# Designing an antibody Fv against ribosomal protein bL21

The target is bL21, a protein of the large subunit of the bacterial ribosome. The site combines β-strands with neighbouring loops and mixes acidic side chains with aliphatic ones.

Target sequence: MFAVVDLGGSQIRVEEGDRVRVNTIAGEPGDKVTLDNVLLVGQDGDTKIGTPKVEGAAVEASILDHGKAKKIRVFKMKRRKGYRRTNGHRQPYTELQIDKISA

Starting Fv: VH: QVQLVQSGAEVKKPGASVKVSCKASGYDFIRHNIHWVRQAPGQGLEWMGRIDPDQGIIKYAPRLQDRVTMTRDTSTSTVYMELSSLRSEDTAVYYCARITMGITGPLSYKDYWGQGTTVTVSS VL: DVVMTQSPLSLPVTLGQPASISCKSSQSLFHRYSGTQLNWFQQRPGQSPRRLIYKVSNRDSGVPDRFSGSGSGTDFTLKISRVEAEDVGVYYCMQMHQAPYTFGQGTRLEIK

The predicted pose of the binder on its target:
């Protein structure tokens, strides 16, 4: 069974047991949270499609940690060709354990 | 249906410890956190902490962390709160509660509270 | 710690009239991705608390539509459009934005 959930305008496909990184959410490591905006649930070739949400569906998750992603290069493009500039940037995230999908 | 059933009232002397139990039923015990909240007579609610019954991960309120211990027994679907070095100020009703934090969309899970356990600390 | 301050602490109301309870936080509860984790609870005399409102303005199932919540940032309000006898009790706001999670002092609603 998998679900597609909406998280702040981003859609992610999850299965039970997955660990996913999302944009930082409130809470502490060990907090249980619910992702209730379930757009779709698929199981054994059957699909429940939300209009816009699948009624009665929920994804239960646990906050594992908060962190920042590896430093990434942020390219700045100027009007001149060939100009490159790299700034260090680390995106904050929350790592979630997907505990259960209810449909 | 979801129920949280707590152990009975306790009378303790200053300096003793108390251990309150909270037995959960009607849902998958390891999938929801249990919070402990106390209420002194005529006073408001004070959050004491919460436990993840799956992993046993706890967050304590800093004011109480030196005296409170939370544990669980998954085989009996029971959480425990133990408060040591009791003072008269610890006289309160102690609640366990299943409180769920929803991140997106309409929240599917109601909160559920135990009936409360009165702990009286007097000499 | 985030301090939650309610006013008034005592609120006598005539049956059928509106009631309004204010809750202020010592810091903003805004969170871009989690919503604002501000809840309202009701505790009727002799009973355990129950949640009425989650994430500022969302009623839990079974909560009458005369209850509504609003606010943002640091300022939040619970309103009862027409107070009924069963609404007697103490009302608490609670933040779950940052641990330790904290309640307001409570507002005692009574029928005068």
């Amino acid at each position: 069974m998998f679900a597609v959930v909406d998280l702040g305008g981003s859609q992610i496909r999850v299965e039970e047991g997955d660990r996913v990184r999302v944009n930082t959410i409130a809470g502490e490591p060990g907090d249980k949270v619910t992702l209730d905006n379930v757009l779709l649930v698929g199981q054994d070739g059957d699909t429940k499609i939300g209009t816009p949400k699948v009624e009665g569906a929920a994804v239960e998750a646990s906050i594992l940690d908060h962190g920042k992603a590896k430093k990434i290069r942020v390219f700045k493009m100027k009007r001149r060709k060939g100009y490159r500039r790299t700034n260090g940037h680390r995106q904050p995230y929350t790592e979630l354990q997907i505990d259960k999908i209810s449909a | 249906q979801v129920q949280l059933v707590q152990s009975g009232a306790e009378v303790k002397k200053p300096g003793a410890s108390v251990k309150v139990s909270c037995k959960a039923s009607g849902y998958d015990f390891i999938r929801h956190n249990i919070h402990w909240v106390r209420q002194a007579p005529g006073q408001g609610l004070e959050w004491m902490g919460r436990i993840d019954p799956d992993q046993g991960i706890i967050k304590y309120a800093p004011r109480l962390q030196d005296r409170v211990t939370m544990t669980r027994d998954t085989s009996t679907s029971t959480v425990y709160m133990e408060l040591s070095s009791l003072r008269s100020e610890d006289t309160a009703v102690y609640y366990c509660a299943r409180i769920t934090m929803g991140i997106t969309g309409p929240l599917s899970y109601k909160d559920y509270w135990g009936q409360g356990t009165t702990v009286t600390v007097s000499s | 710690d985030v301090v939650m301050t309610q006013s008034p602490l005592s609120l006598p109301v005539t049956l059928g009239q509106p009631a309004s309870i204010s809750c202020k936080s010592s810091q903003s509860l805004f969170h871009r991705y989690s919503g604002t984790q501000l809840n309202w609870f009701q505790q009727r005399p002799g009973q355990s608390p129950r949640r009425l409102i989650y994430k500022v303005s969302n009623r839990d199932s079974g909560v009458p539509d005369r209850f509504s919540g609003s606010g943002s940032g640091t300022d939040f309000t619970l309103k009862i459009s027409r107070v009924e006898a069963e609404d007697v009790g103490v009302y608490y706001c609670m933040q779950m934005h940052q641990a330790p999670y904290t309640f307001g002092q409570g507002t005692r609603l009574e029928i005068k």

Binder residues are marked HC (heavy chain) or LC (light chain), and unmarked residues belong to the target. Numbering is sequential along each chain. All structures and binding effects here are computed predictions, not experimental findings.

At the start, CDR-H3 runs along V33 to N37, CDR-H1 and CDR-H2 meet G30 to K32 and D99, and CDR-L1 covers I25 and A26. Each step makes one or two replacements in the template, the best design so far.

## 1. HC G102A

The predicted effect of HC G102A on binding is neutral. Glycine and alanine both only graze T34 from CDR-H3, so the added methyl group seems to have little to do. The starting design remains the template.

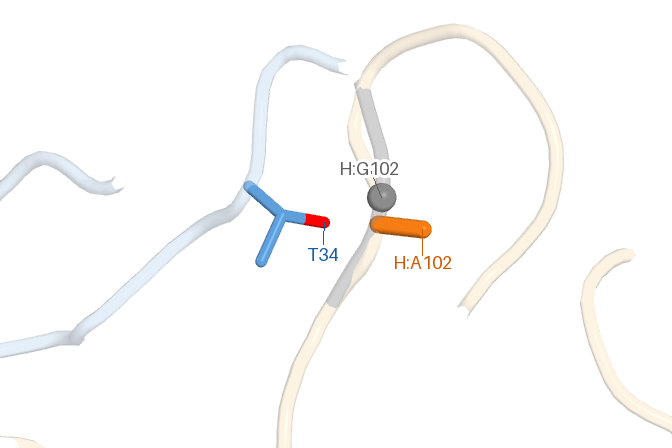
HC G102A beside T34, with the old side chain in gray, the new one in orange and target residues in blue. Each close-up shows one of several predicted models, with close polar atoms joined by dashes; some don't hold up in repeat predictions, and the text doesn't count them.

## 2. HC Q55R and HC I57V

The binder bearing HC Q55R and HC I57V outperforms the template in the predictions. In CDR-H2, the glutamine has no lasting contact and the arginine just brushes L64, while valine rests on G30 as isoleucine does. Extra positive charge may suit this acidic target, but the contacts do not explain the gain or assign it to either replacement. Both enter the template.

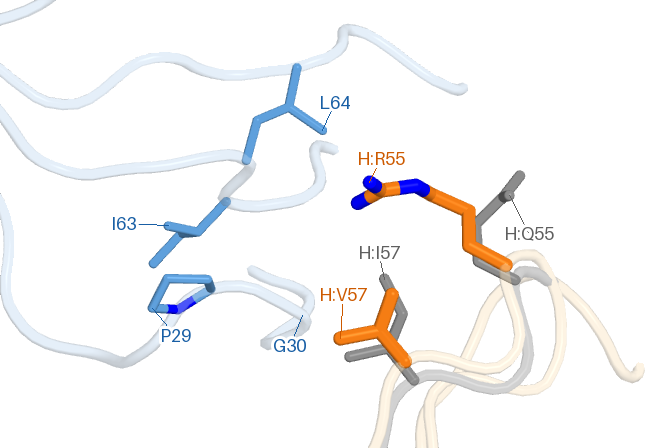
HC Q55R and HC I57V with P29, G30, I63 and L64.

## 3. LC S34T

With LC S34T on the binder, predicted binding is down against the template. This CDR-L1 serine lies against I25 and A26 and hydrogen-bonds to the A26 backbone. Threonine keeps the A26 contacts but loses I25, and a backbone bond to D36 passes from HC T104 to HC L107. A hydroxyl alone is apparently not enough, and serine's small size may matter. The template keeps serine.

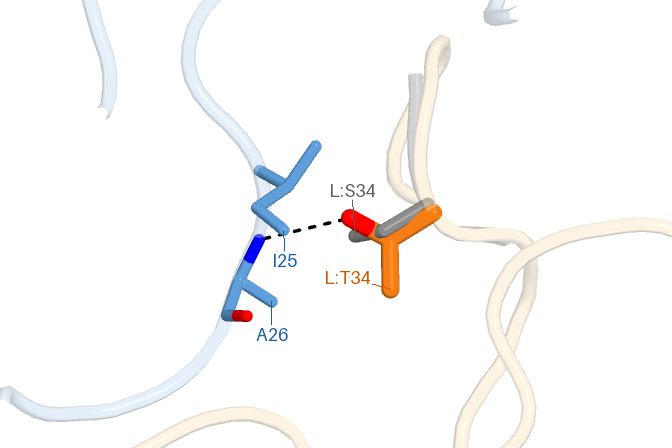
LC S34T beside I25 and A26.

## 4. HC N33F and HC M101L

The variant with HC N33F and HC M101L is expected to bind far less tightly than the template. HC N33, in CDR-H1, bonds to the G30 backbone and leans on K32. HC M101, in CDR-H3, covers V33 and pairs its backbone with that of T34.

The variant cannot be placed reliably on the target, so its contacts are unknown. Phenylalanine cannot make asparagine's side-chain hydrogen bond, but either replacement could be responsible. Neither is kept.

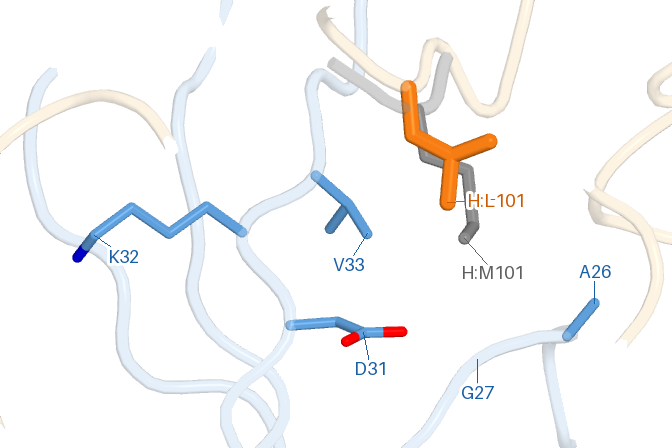
HC M101L with A26, G27, D31, K32 and V33.

## 5. LC S34K

The computed consequence of LC S34K for complex formation is a loss. Lysine gives up serine's hold on I25 and A26 and finds no stable partner, while nearby LC Y33 leaves G8. New CDR-H3 contacts with D6, D31 and D36 do not compensate. A long, charged side chain probably cannot tuck against this loop, and the template is unchanged.

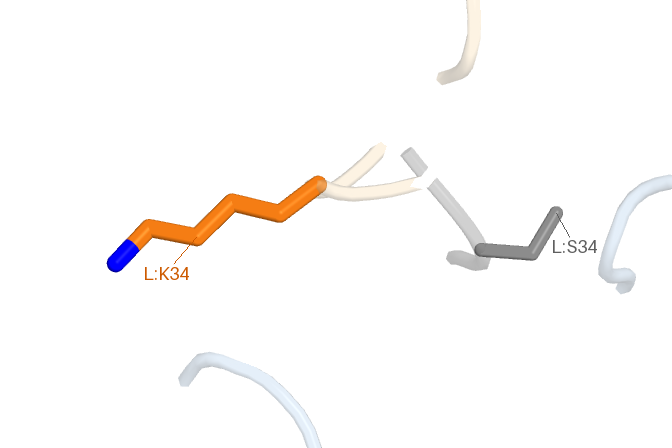
LC S34K, with the old binder laid onto the new pose and no target residue near enough to draw.

## 6. HC R55W and HC V57T

The predicted effect of HC R55W with HC V57T, judged against the template, is a large reduction in binding. Tryptophan lacks even arginine's light touch on L64, and threonine only skims G30, where valine sits snugly. Hydrogen bonds appear from HC L107 to D36 and from LC H31 to A26. The lost charge or the looser packing could be the cause, and this step cannot separate them. Both replacements are dropped.

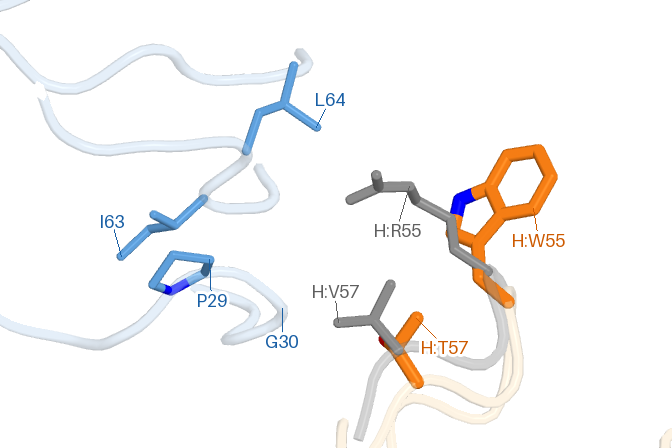
HC R55W and HC V57T with P29, G30, I63 and L64.

## 7. HC T100N and LC S34V

The binder bearing HC T100N and LC S34V is predicted to underperform the template by a wide margin. In CDR-H3, asparagine loses threonine's faint contact with T34. In CDR-L1, valine still meets I25 but has no hydroxyl for the A26 backbone. HC I103 also leaves I25, and HC T104 loses its backbone pairing with D36, which suggests that both loops are disturbed. The template stands.

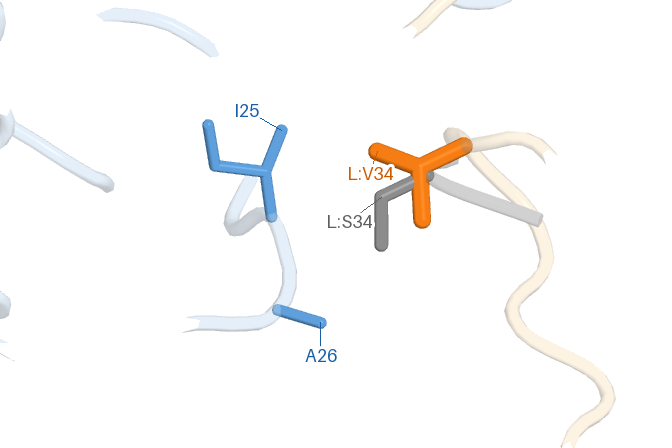
LC S34V beside I25 and A26.

## 8. HC L107H

HC L107H leaves modelled binding flat against the template. The CDR-H3 leucine is only marginally in contact with T34 and D36, whereas histidine lies against D36 and A58 and bonds to D36 through its backbone. HC T104 and HC G105 also gain bonds to D36, but HC T104 loses its backbone pairing there and HC R55 nears the like-charged R19. These changes may cancel out, and the template keeps leucine.

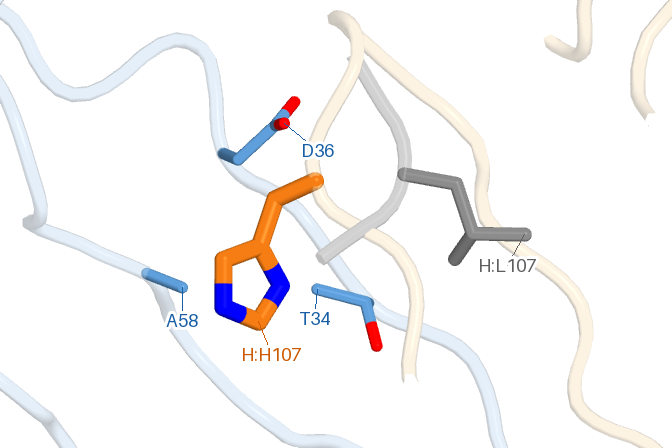
HC L107H with T34, D36 and A58.

## 9. HC M101V and LC S34V

The variant with HC M101V and LC S34V is expected to bind much less tightly than the template. HC V101 keeps the backbone bond to T34 but lacks methionine's contact with V33. LC V34 touches both I25 and A26 without serine's hydrogen bond. LC S34V is shared with step 7, which casts suspicion on it, although neither step tests it alone. Neither replacement is carried forward.

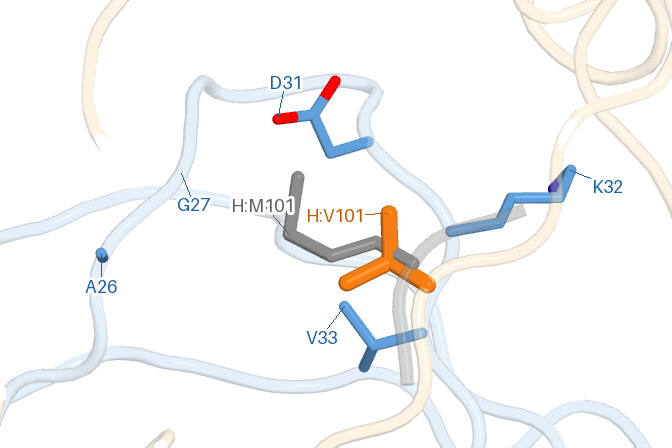
HC M101V with A26, G27, D31, K32 and V33.

## 10. HC R50Y

For complex formation, the predicted consequence of HC R50Y is a large loss. This CDR-H2 arginine lies over G30 and D31, forms a salt bridge with D31 and bonds to the P29 backbone. Tyrosine keeps the packing and hydrogen-bonds to the D31 side chain and backbone, but the salt bridge and the P29 bond disappear, and HC V57 leaves G30. Neutral hydrogen bonds seem a poor substitute for the charge pair, and arginine stays.

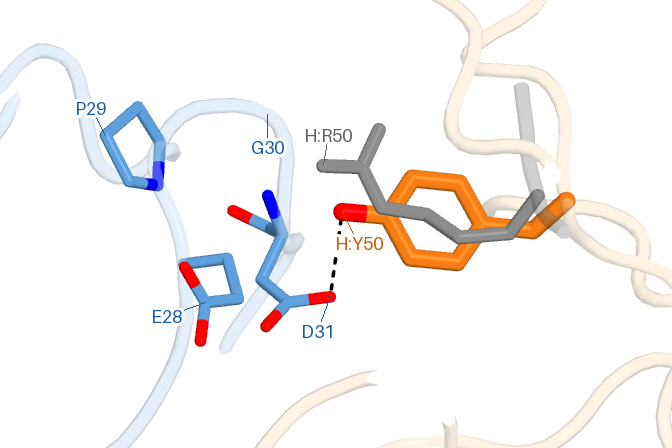
HC R50Y with E28, P29, G30 and D31.

## 11. HC I103Y

Judged against the template, the computed effect of HC I103Y is neutral. The CDR-H3 isoleucine sits among I25, V33 and L35. Tyrosine trades V33 for L7 and keeps the backbone bond to T34. Elsewhere, LC H31 gains a bond to A26, HC M101 leaves V33 and HC T104 loses its backbone pairing with D36. This hydrophobic patch appears to accept a ring without rewarding it, and the template keeps isoleucine.

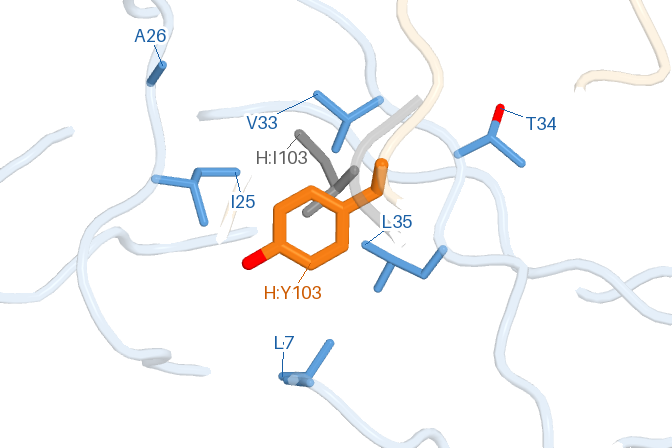
HC I103Y with L7, I25, A26, V33, T34 and L35.

## 12. HC V57T

The binder bearing HC V57T is predicted to perform like the template. Contact between this CDR-H2 position and G30 loosens, LC H31 gains a bond to the A26 backbone, and LC Y33 leaves G8. Since threonine is tolerated alone, the large loss in step 6 points to HC R55W, by itself or in combination. Valine stays.

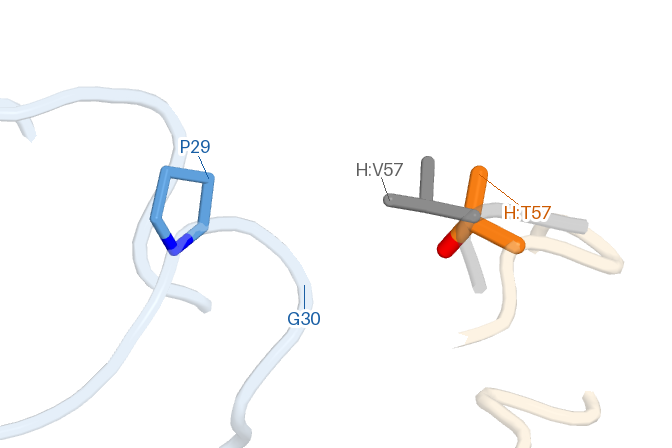
HC V57T beside P29 and G30.

## 13. HC I30T and HC D54G

With HC I30T and HC D54G on the binder, predicted binding is up against the template. In CDR-H1, isoleucine and threonine both just brush K32. In CDR-H2, the aspartate sits close to the negative D99, while glycine makes no lasting contact. HC N33 gains contacts with D31 and the K32 backbone, HC T104 shifts a hydrogen bond from N37 to D6, and HC R31 stops leaning on D99.

Relief of charge repulsion is a plausible reason, though neither replacement is tested alone. Both enter the template.

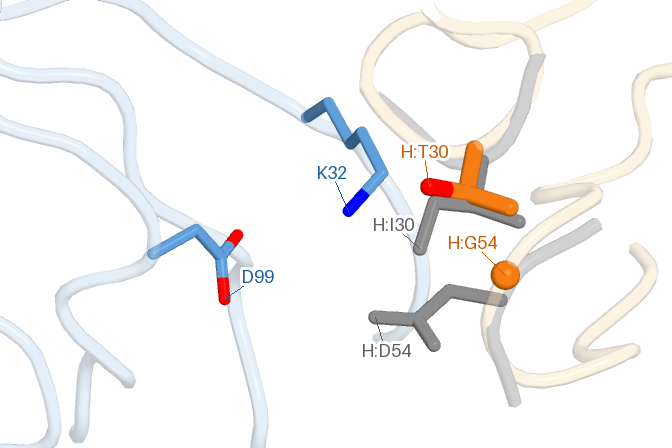
HC D54G and HC I30T with K32 and D99.

## 14. LC Y101H

The LC Y101H variant is expected to bind more tightly than the template. The CDR-L3 tyrosine touches and hydrogen-bonds to D31, whereas histidine has no persistent contact. HC T30 gains a backbone bond to K32, HC D52 settles on G30, HC K59 takes over from LC A99 at E28, and LC S34 leaves I25. The smaller ring may let the heavy chain seat better, but its own contacts do not explain the gain. Histidine enters the template.

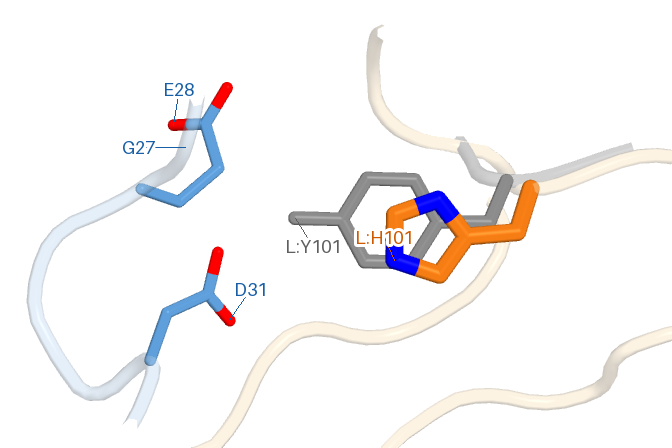
LC Y101H with G27, E28 and D31.

## 15. HC G105N and LC H31F

The modelled consequence of HC G105N with LC H31F is a large loss of binding. The CDR-H3 glycine only skirts D36 and N37, while asparagine lies against D36 and bonds to D36 and K53. In CDR-L1, phenylalanine adds T24 to histidine's contacts with I25 and A26. HC T104 trades its bond to D6 for bonds to D36 and N37, and HC N33 loses the contacts gained in step 13.

Those losses may matter, but the contacts do not account for so large a drop. The template is unchanged.

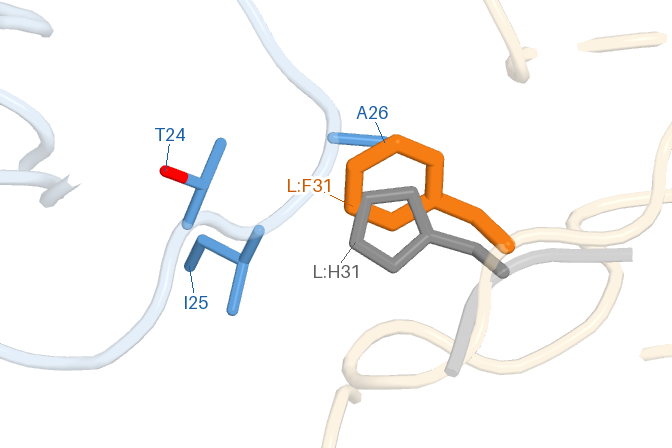
LC H31F with T24, I25 and A26.

## 16. HC Y109N and LC S34Y

The predicted effect of HC Y109N with LC S34Y is a large reduction in binding. In the template, HC Y109 of CDR-H3 covers T34 and E60 and hydrogen-bonds to E60, while LC S34 holds A26. No dependable arrangement emerges for the variant. Removing a ring at one position or crowding one into the other could each be responsible, and neither replacement is kept.

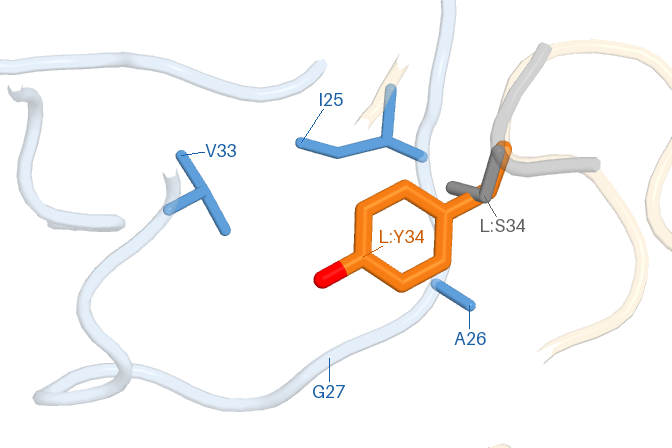
LC S34Y with I25, A26, G27 and V33.

## The resulting design

The best design is the template from step 14, carrying HC I30T, HC D54G, HC Q55R, HC I57V and LC Y101H. It is predicted to bind far better than the start, and its interface is modelled with confidence.

Final Fv: VH: QVQLVQSGAEVKKPGASVKVSCKASGYDFTRHNIHWVRQAPGQGLEWMGRIDPGRGVIKYAPRLQDRVTMTRDTSTSTVYMELSSLRSEDTAVYYCARITMGITGPLSYKDYWGQGTTVTVSS VL: DVVMTQSPLSLPVTLGQPASISCKSSQSLFHRYSGTQLNWFQQRPGQSPRRLIYKVSNRDSGVPDRFSGSGSGTDFTLKISRVEAEDVGVYYCMQMHQAPHTFGQGTRLEIK

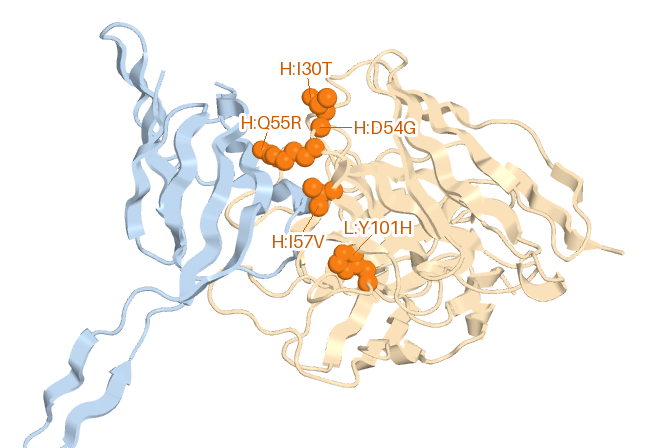
The whole final complex, with the target in pale blue, the binder in pale orange and side chains that differ from the start as orange spheres.

## What bL21 wants from a binder

The predictions favor complementary charges. The clearest case is arginine at HC 50, facing D31. In the final model, HC R55 also pairs with D99 and bonds to S62, despite lying near K32, while HC R31 pairs with E60 and HC D52 with K32. An acid at HC 54 and tryptophan at HC 55 look best avoided, though both inferences rest on paired replacements.

The favored designs pair the backbone of HC M101, HC I103 and HC T104 with the stretch from T34 to N37. HC 103 suits a large side chain that can cover I25 and L35, whether isoleucine or tyrosine. These designs also retain the polar HC N33 against G30 to K32 and the aromatic HC Y109 over T34 and E60.

On the light chain, the predictions favor the small, hydrogen-bonding serine at LC 34 beside the A26 backbone, since every variant with something larger there fares worse. They also prefer histidine to tyrosine at LC 101. Added contacts alone are a poor guide: HC L107H brings no predicted benefit, and HC G105N with LC H31F is strongly disfavored.